A loop glutamate, flanked by an arginine and a glycine, was the most distinctive residue of the binding site on the target, an 8-oxo-dGTP diphosphatase from Gammaproteobacteria. The binder was a 63-residue minibinder. All structures were computer models of the two proteins together, and all binding outcomes were predicted from them rather than measured.

Target sequence: MPNTAPEPGYIAVAAAVIVDGTGRCLLSYRHSGQHQGDCWEFPGGKLEPGESAEQALRRELHEELGITAEIGPLLHQQQHRYSDKSVQLFFFQVERWRGEPTGREGQPLSWQHVAALKPEQFPAANRELVAQLQRAERSPSAARD

Starting binder sequence: PPFSKEELKNRLARYMRMIPEARRKLMRAIRSGASKERIRYAQKRLRRIMENAENVAAAIARY

Predicted structure:
Amino acid sequence: MPNTAPEPGYIAVAAAVIVDGTGRCLLSYRHSGQHQGDCWEFPGGKLEPGESAEQALRRELHEELGITAEIGPLLHQQQHRYSDKSVQLFFFQVERWRGEPTGREGQPLSWQHVAALKPEQFPAANRELVAQLQRAERSPSAARD
Amino acid sequence: PPFSKEELKNRLARYMRMIPEARRKLMRAIRSGASKERIRYAQKRLRRIMENAENVAAAIARY
């Protein structure tokens, strides 16, 4: 449980791999207004002061999707450095929730098969996670080796 | 992007319908004396819907 504390000097972000039990995960579309700035992403957001990553994720999923989620295990942790900031991302599995996910800010949502995800269609900080999820879904026995 | 120009136009119309509703929810929260946190959330939601509309309108204009 202490592994979800943010590193000093990093902006901490929590995001969810929300899965439906049929090999699909829930993605949220981000509009940027620039031709190549739009992308699908995992729902989530920044930690507020005093929040654990799990608390932040529960709050963000309620705000963005209108669901009360049970936060599952940490799947992946990633540090990413930009020229003006450093970000630490915590990716949690979410398998159970109450309510129906809706884009409460009007954002498009999509249930996409993990096997069909393409890492290049995600932000750079998410691409290792996407590749890991897709490899595991295509070859579960090989991924355990 | 996965959206055609027609799909973007439909999305813009959806955001434009959402703006008055988000504004009414914000005003209702203020008038009912809701908590600061609830009012801040309603303000944030309205701002994000308006930003999405602006971004989609800009994308349509490039077609």

That glutamate, E105, lay in the target's R104–P108 loop, which met both binder helices. The binder's second helix also reached the target's H31–G33 loop and helical E63, while its N-terminal loop rested on the target's Y29 and W40. Each mutant carried one substitution and was compared with the current lead, initially the starting design.

## Mutant 1: R45W

R45W was predicted to bind more weakly. In the binder's second helix, R45 had hydrogen-bonded to the backbone of target R104, despite the two positive charges lying close together. The mutant could not be placed reliably, so its contacts were unknown, but a rigid indole may have been unable to replace that flexible donor.

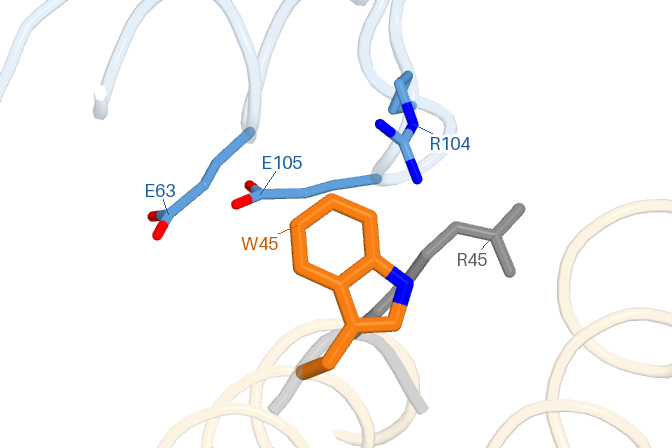
R45W is shown near target E63, R104 and E105, with the old side chain gray, the new one orange and target residues blue. Dashes in these pictures mark polar contacts in a single prediction; the text counts only contacts that most of the models share.

## Mutant 2: P1D

The predicted effect of P1D was positive, and this mutant became the current lead. The binder's N-terminal proline had only grazed target Y29, and the aspartate sat near the like charge of target D38, which hardly explained a gain. Elsewhere, binder F3 picked up packing against target H31 and W40, while binder Y15 lost contact with H31. Better seating of the N-terminal loop may have been responsible.

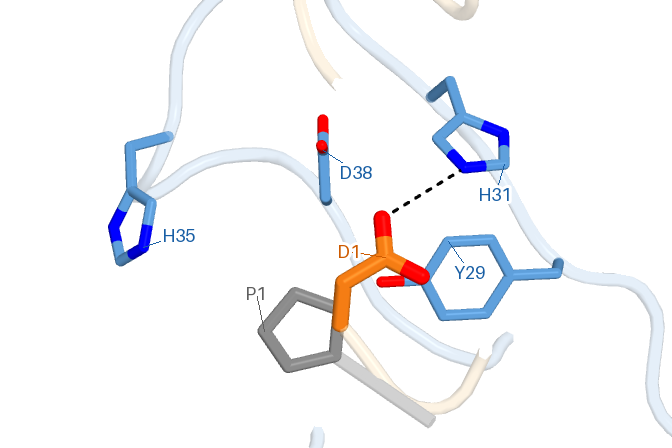
P1D is shown with target Y29, H31, H35 and D38.

## Mutant 3: A59G

A59G had a negative predicted effect. The alanine, late in the second helix, had lightly touched target H31 and D38, whereas glycine made no stable contact. Target H31 lost binder F3 and engaged binder Y15 and N52 instead. Glycine may have loosened the helix as well as removing a small packing surface.

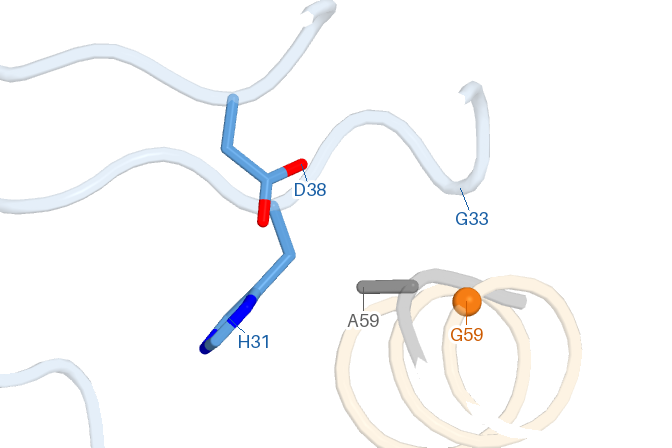
A59G is shown with target H31, G33 and D38.

## Mutant 4: R48Y

With R48Y, the binder was predicted to bind much more weakly. R48, in the second helix, had both packed against target E105 and formed a salt bridge with it. No dependable arrangement emerged for the mutant, leaving the explanation tentative, but a neutral tyrosine could not have supplied the charge that complemented this acidic patch.

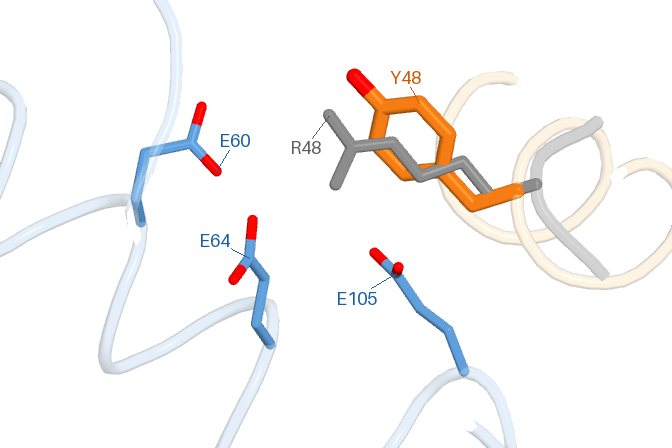
R48Y, laid onto the earlier design's pose, is shown with target E60, E64 and E105.

## Mutant 5: R11V

The predicted effect of R11V was strongly negative. From the first helix, R11 had hydrogen-bonded to the backbone of target G106 and packed against target P108; valine kept only the packing. Binder R14 gained contact with G106, while binder Y41 lost its hydrogen bond to target R104. The missing polar contacts, or the poor fit of a β-branched residue in a helix, may have contributed.

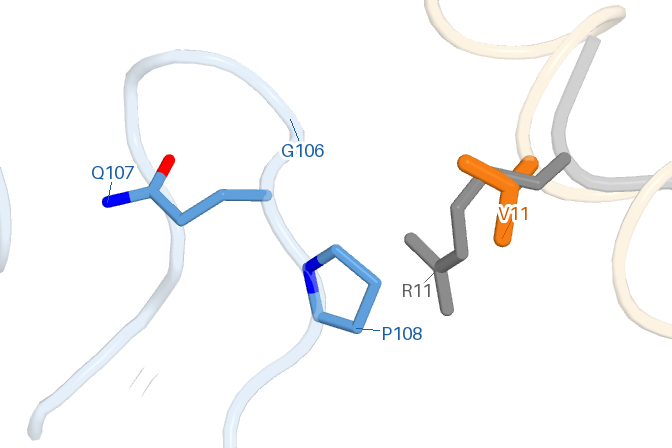
R11V is shown with target G106, Q107 and P108.

## Mutant 6: N55F

N55F was predicted to bind far more weakly. The asparagine, in the second helix, had hydrogen-bonded to the backbone of target H31 and lain against H31, S32 and G33. Phenylalanine touched only H31, which also lost its contact with binder F3. This loop appeared to suit a compact amide that could pair with its backbone better than a bulky nonpolar ring.

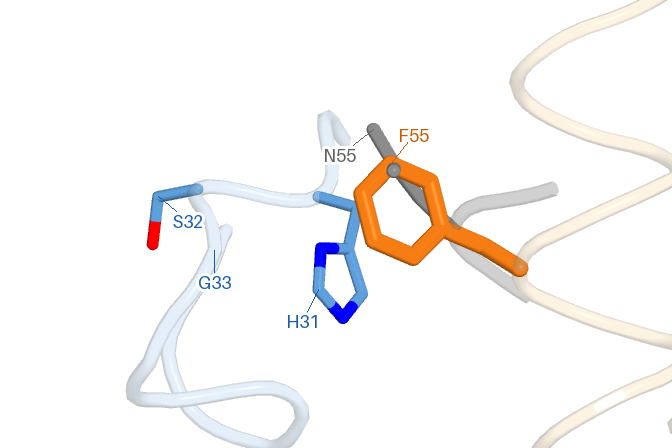
N55F is shown with target H31, S32 and G33.

## Mutant 7: Y41H

For Y41H, the predicted effect was negative. Y41, in the second helix, had packed against target E63 and hydrogen-bonded to target R104. The shorter histidine retained the packing without the hydrogen bond, and a new salt bridge between binder R48 and target E60 evidently did not offset the change.

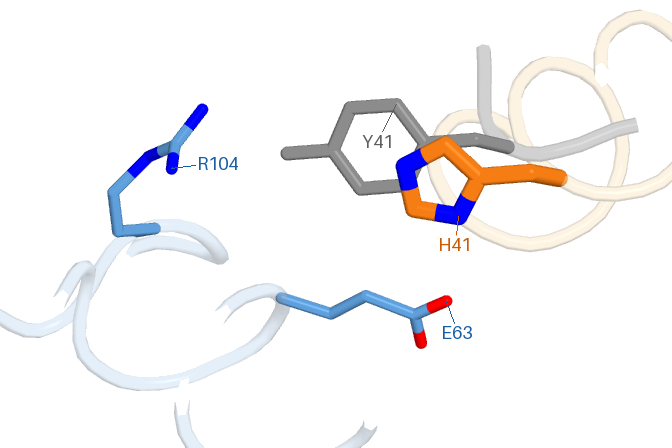
Y41H is shown with target E63 and R104.

## Mutant 8: Y41K

Y41K was also predicted to bind more weakly. Lysine packed against target E63 but formed no salt bridge with it, and the hydrogen bond to target R104 disappeared. A positive charge near that arginine may have been unfavorable.

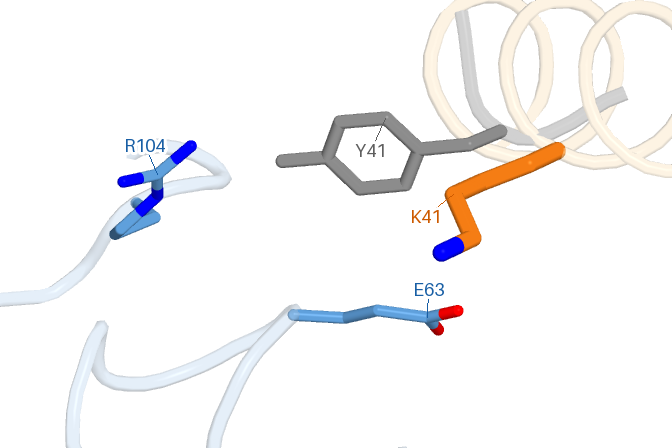
Y41K is shown with target E63 and R104.

## Mutant 9: M18F

A large negative effect was predicted for M18F. The methionine, in the first helix, had rested on target E105 and G106, and phenylalanine extended this contact to R104. Binder R14 gained contact with G106 and binder Y15 with target H31, but binder N52 lost its hydrogen bond to the E105 backbone and binder F3 left target W40. The rigid ring may have shifted the binder where flexible methionine had conformed to the loop.

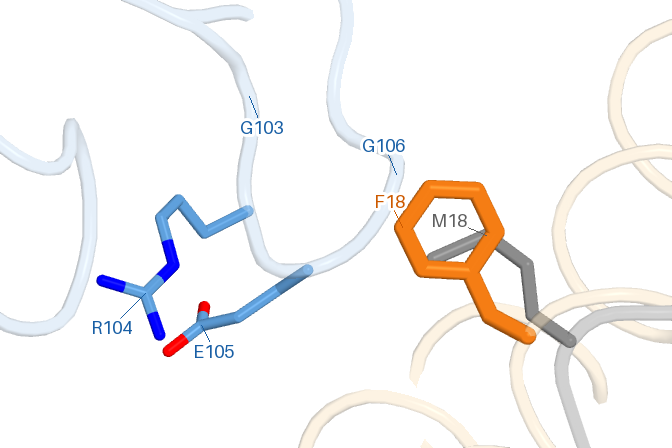
M18F is shown with target G103, R104, E105 and G106.

## Mutant 10: Y41S

Y41S left predicted binding essentially unchanged, and it was not carried forward. Serine scarcely reached target E63 and made no hydrogen bond to target R104, while binder R48 gained a salt bridge with target E60. Loss of that hydrogen bond alone therefore could not explain the histidine and lysine results. Serine may simply have been small and neutral enough to avoid a penalty.

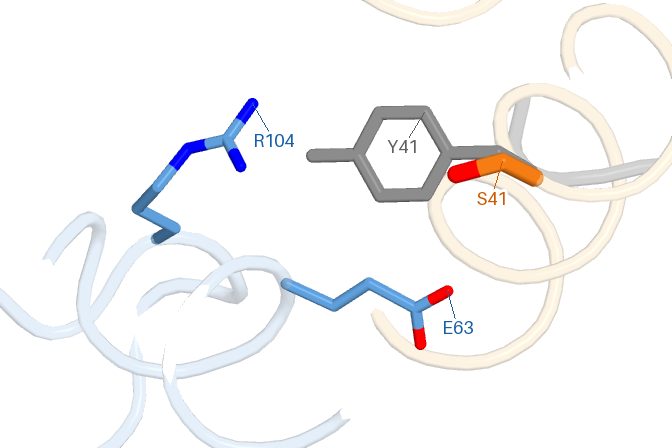
Y41S is shown with target E63 and R104.

## Mutant 11: Y15L

Y15L was predicted to bind more tightly and became the current lead. The tyrosine, in the first helix, had packed against target G106 and hydrogen-bonded to its backbone; leucine kept only the packing. The contacts did not account for the gain, although a smaller, helix-favoring side chain may have fitted the loop more comfortably.

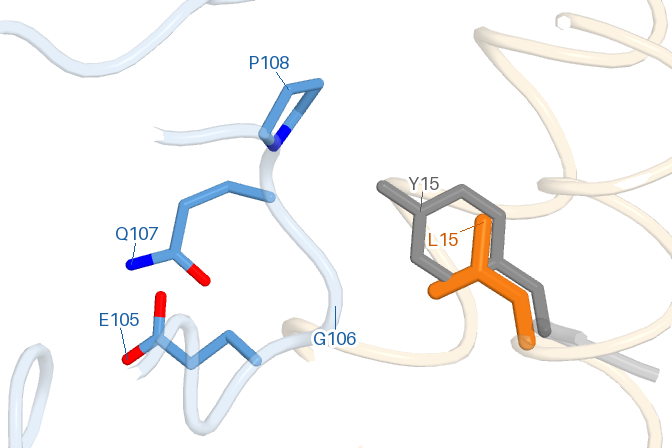
Y15L is shown with target E105, G106, Q107 and P108.

## Mutant 12: R11N

R11N had a positive predicted effect and joined P1D and Y15L in the current lead. By this stage, binder R11 no longer hydrogen-bonded to target G106 and only packed against P108, which asparagine merely brushed. The arginine may thus have become dispensable, though the contacts left the gain unexplained. Because valine had been tested in an earlier lead, the opposite outcomes could have reflected the background, the side chain or both.

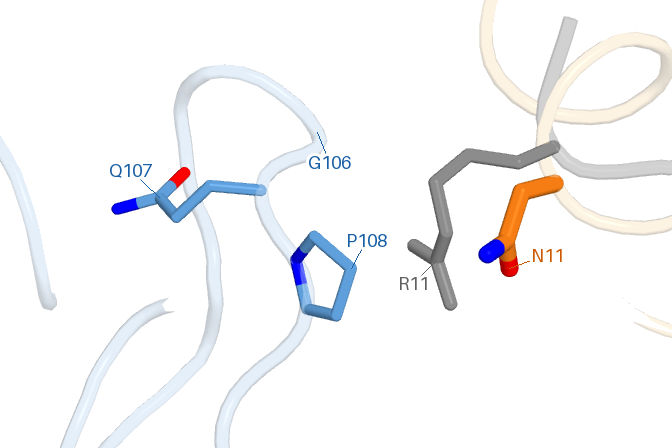
R11N is shown with target G106, Q107 and P108.

## Mutant 13: I49Q

The I49Q mutant was predicted to bind more weakly. Isoleucine, in the second helix, had packed against target E105. Glutamine kept that contact and added a hydrogen bond to the backbone of target R104, but this may not have repaid the cost of withdrawing an amide from water at a hydrophobic position.

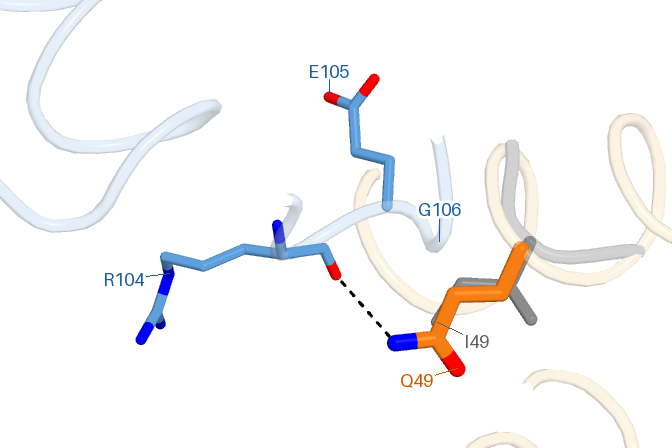
I49Q is shown with target R104, E105 and G106.

## Mutant 14: D1P

The reversion D1P was predicted to be roughly neutral, and the current lead kept its aspartate. Binder D1 now hydrogen-bonded to target H31 while remaining near target D38; proline made no lasting contact. Binder P2 also lost target W40, and binder F3 lost H31. The earlier advantage of aspartate therefore seemed to depend on the rest of the binder.

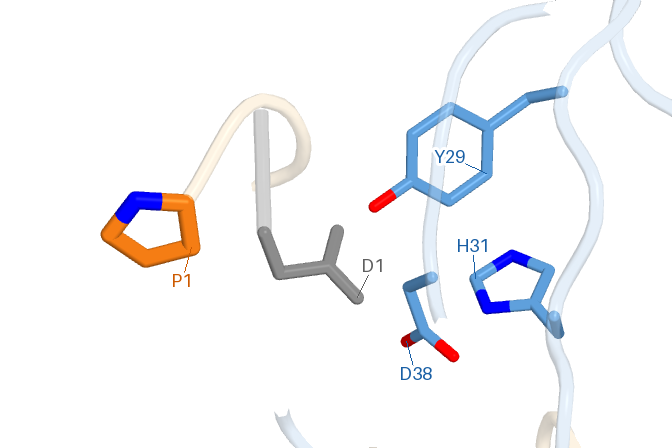
D1P is shown with target Y29, H31 and D38.

## Mutant 15: A59F

The predicted effect of A59F was negative. Where alanine had just touched target H31, phenylalanine packed against both H31 and D38, and binder L8 also met H31. The added contact may have crowded the site or shielded the D38 carboxylate from water. Together with A59G, this suggested a preference for a small, helix-forming residue.

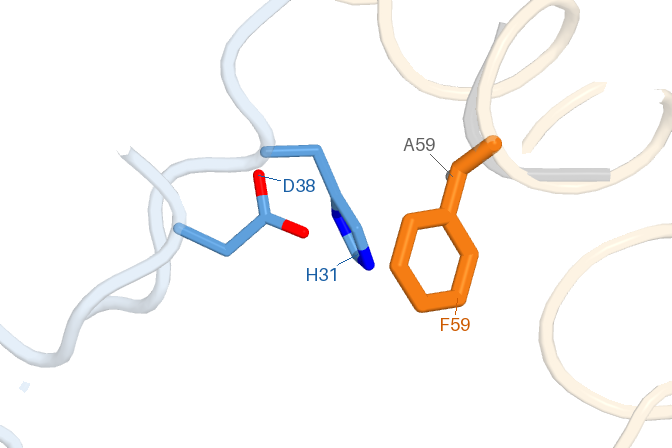
A59F is shown with target H31 and D38.

## Mutant 16: E54K

No appreciable change in binding was predicted for E54K, and it was not retained. Neither glutamate nor lysine at this second-helix position made persistent contact with the target, consistent with the tolerance of a charge reversal.

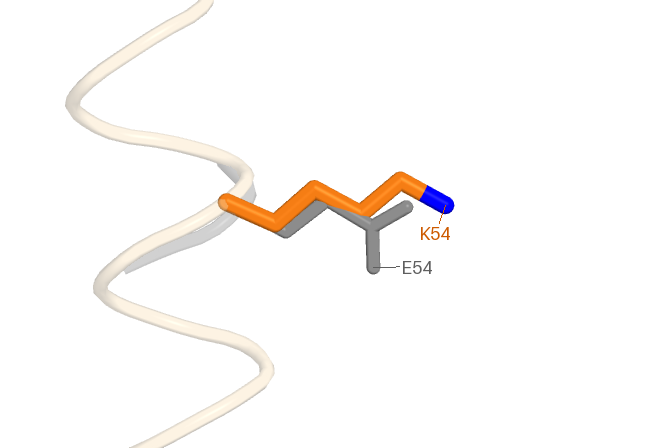
E54K is shown with no target residue close enough to be drawn.

## The final design

The best design combined P1D, R11N and Y15L. It was predicted to bind much more tightly than the starting design, and its interface was modeled with confidence.

Final binder sequence: DPFSKEELKNNLARLMRMIPEARRKLMRAIRSGASKERIRYAQKRLRRIMENAENVAAAIARY

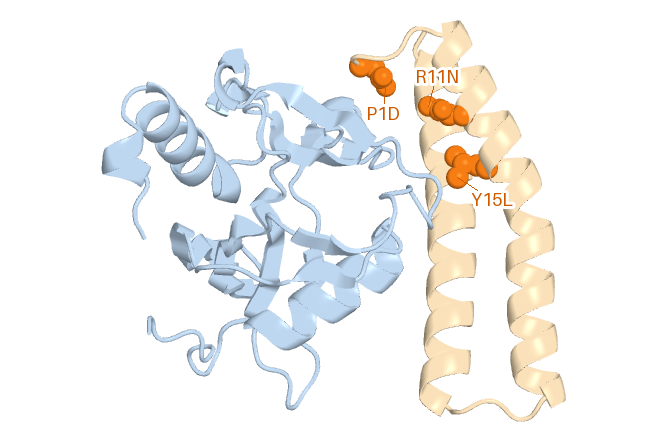
The whole final complex is shown with the target pale blue, the binder pale orange and the side chains that differ from the start as orange spheres.

## What the target favored

Around target R104–G106, the predictions favored binder R48 to pair with E105, R45 to hydrogen-bond to the backbone, flexible M18 and hydrophobic I49 for packing, and leucine over tyrosine at position 15. At the target's H31–G33 loop, they favored the compact amide of binder N55, with a small alanine at position 59. The binder's R14 and N52 backbone bonds to the target, its K44 salt bridges to target E60 and E63, and its P2 and F3 packing on target Y29 and W40 also formed part of the modeled interface, but were never varied.

Binder position 41 accepted tyrosine or serine, and position 54 either charge. Asparagine at 11 was favored in the leucine-15 background, and aspartate at 1 only in the starting one. The predictions disfavored aromatic replacements at 18, 45, 48, 55 and 59, as well as glycine at 59, glutamine at 49, histidine or lysine at 41, and valine at 11 where it was tested. Overall, they favored side chains that fitted the target's loops closely, and added bulk or an extra hydrogen bond did not by itself improve predicted binding.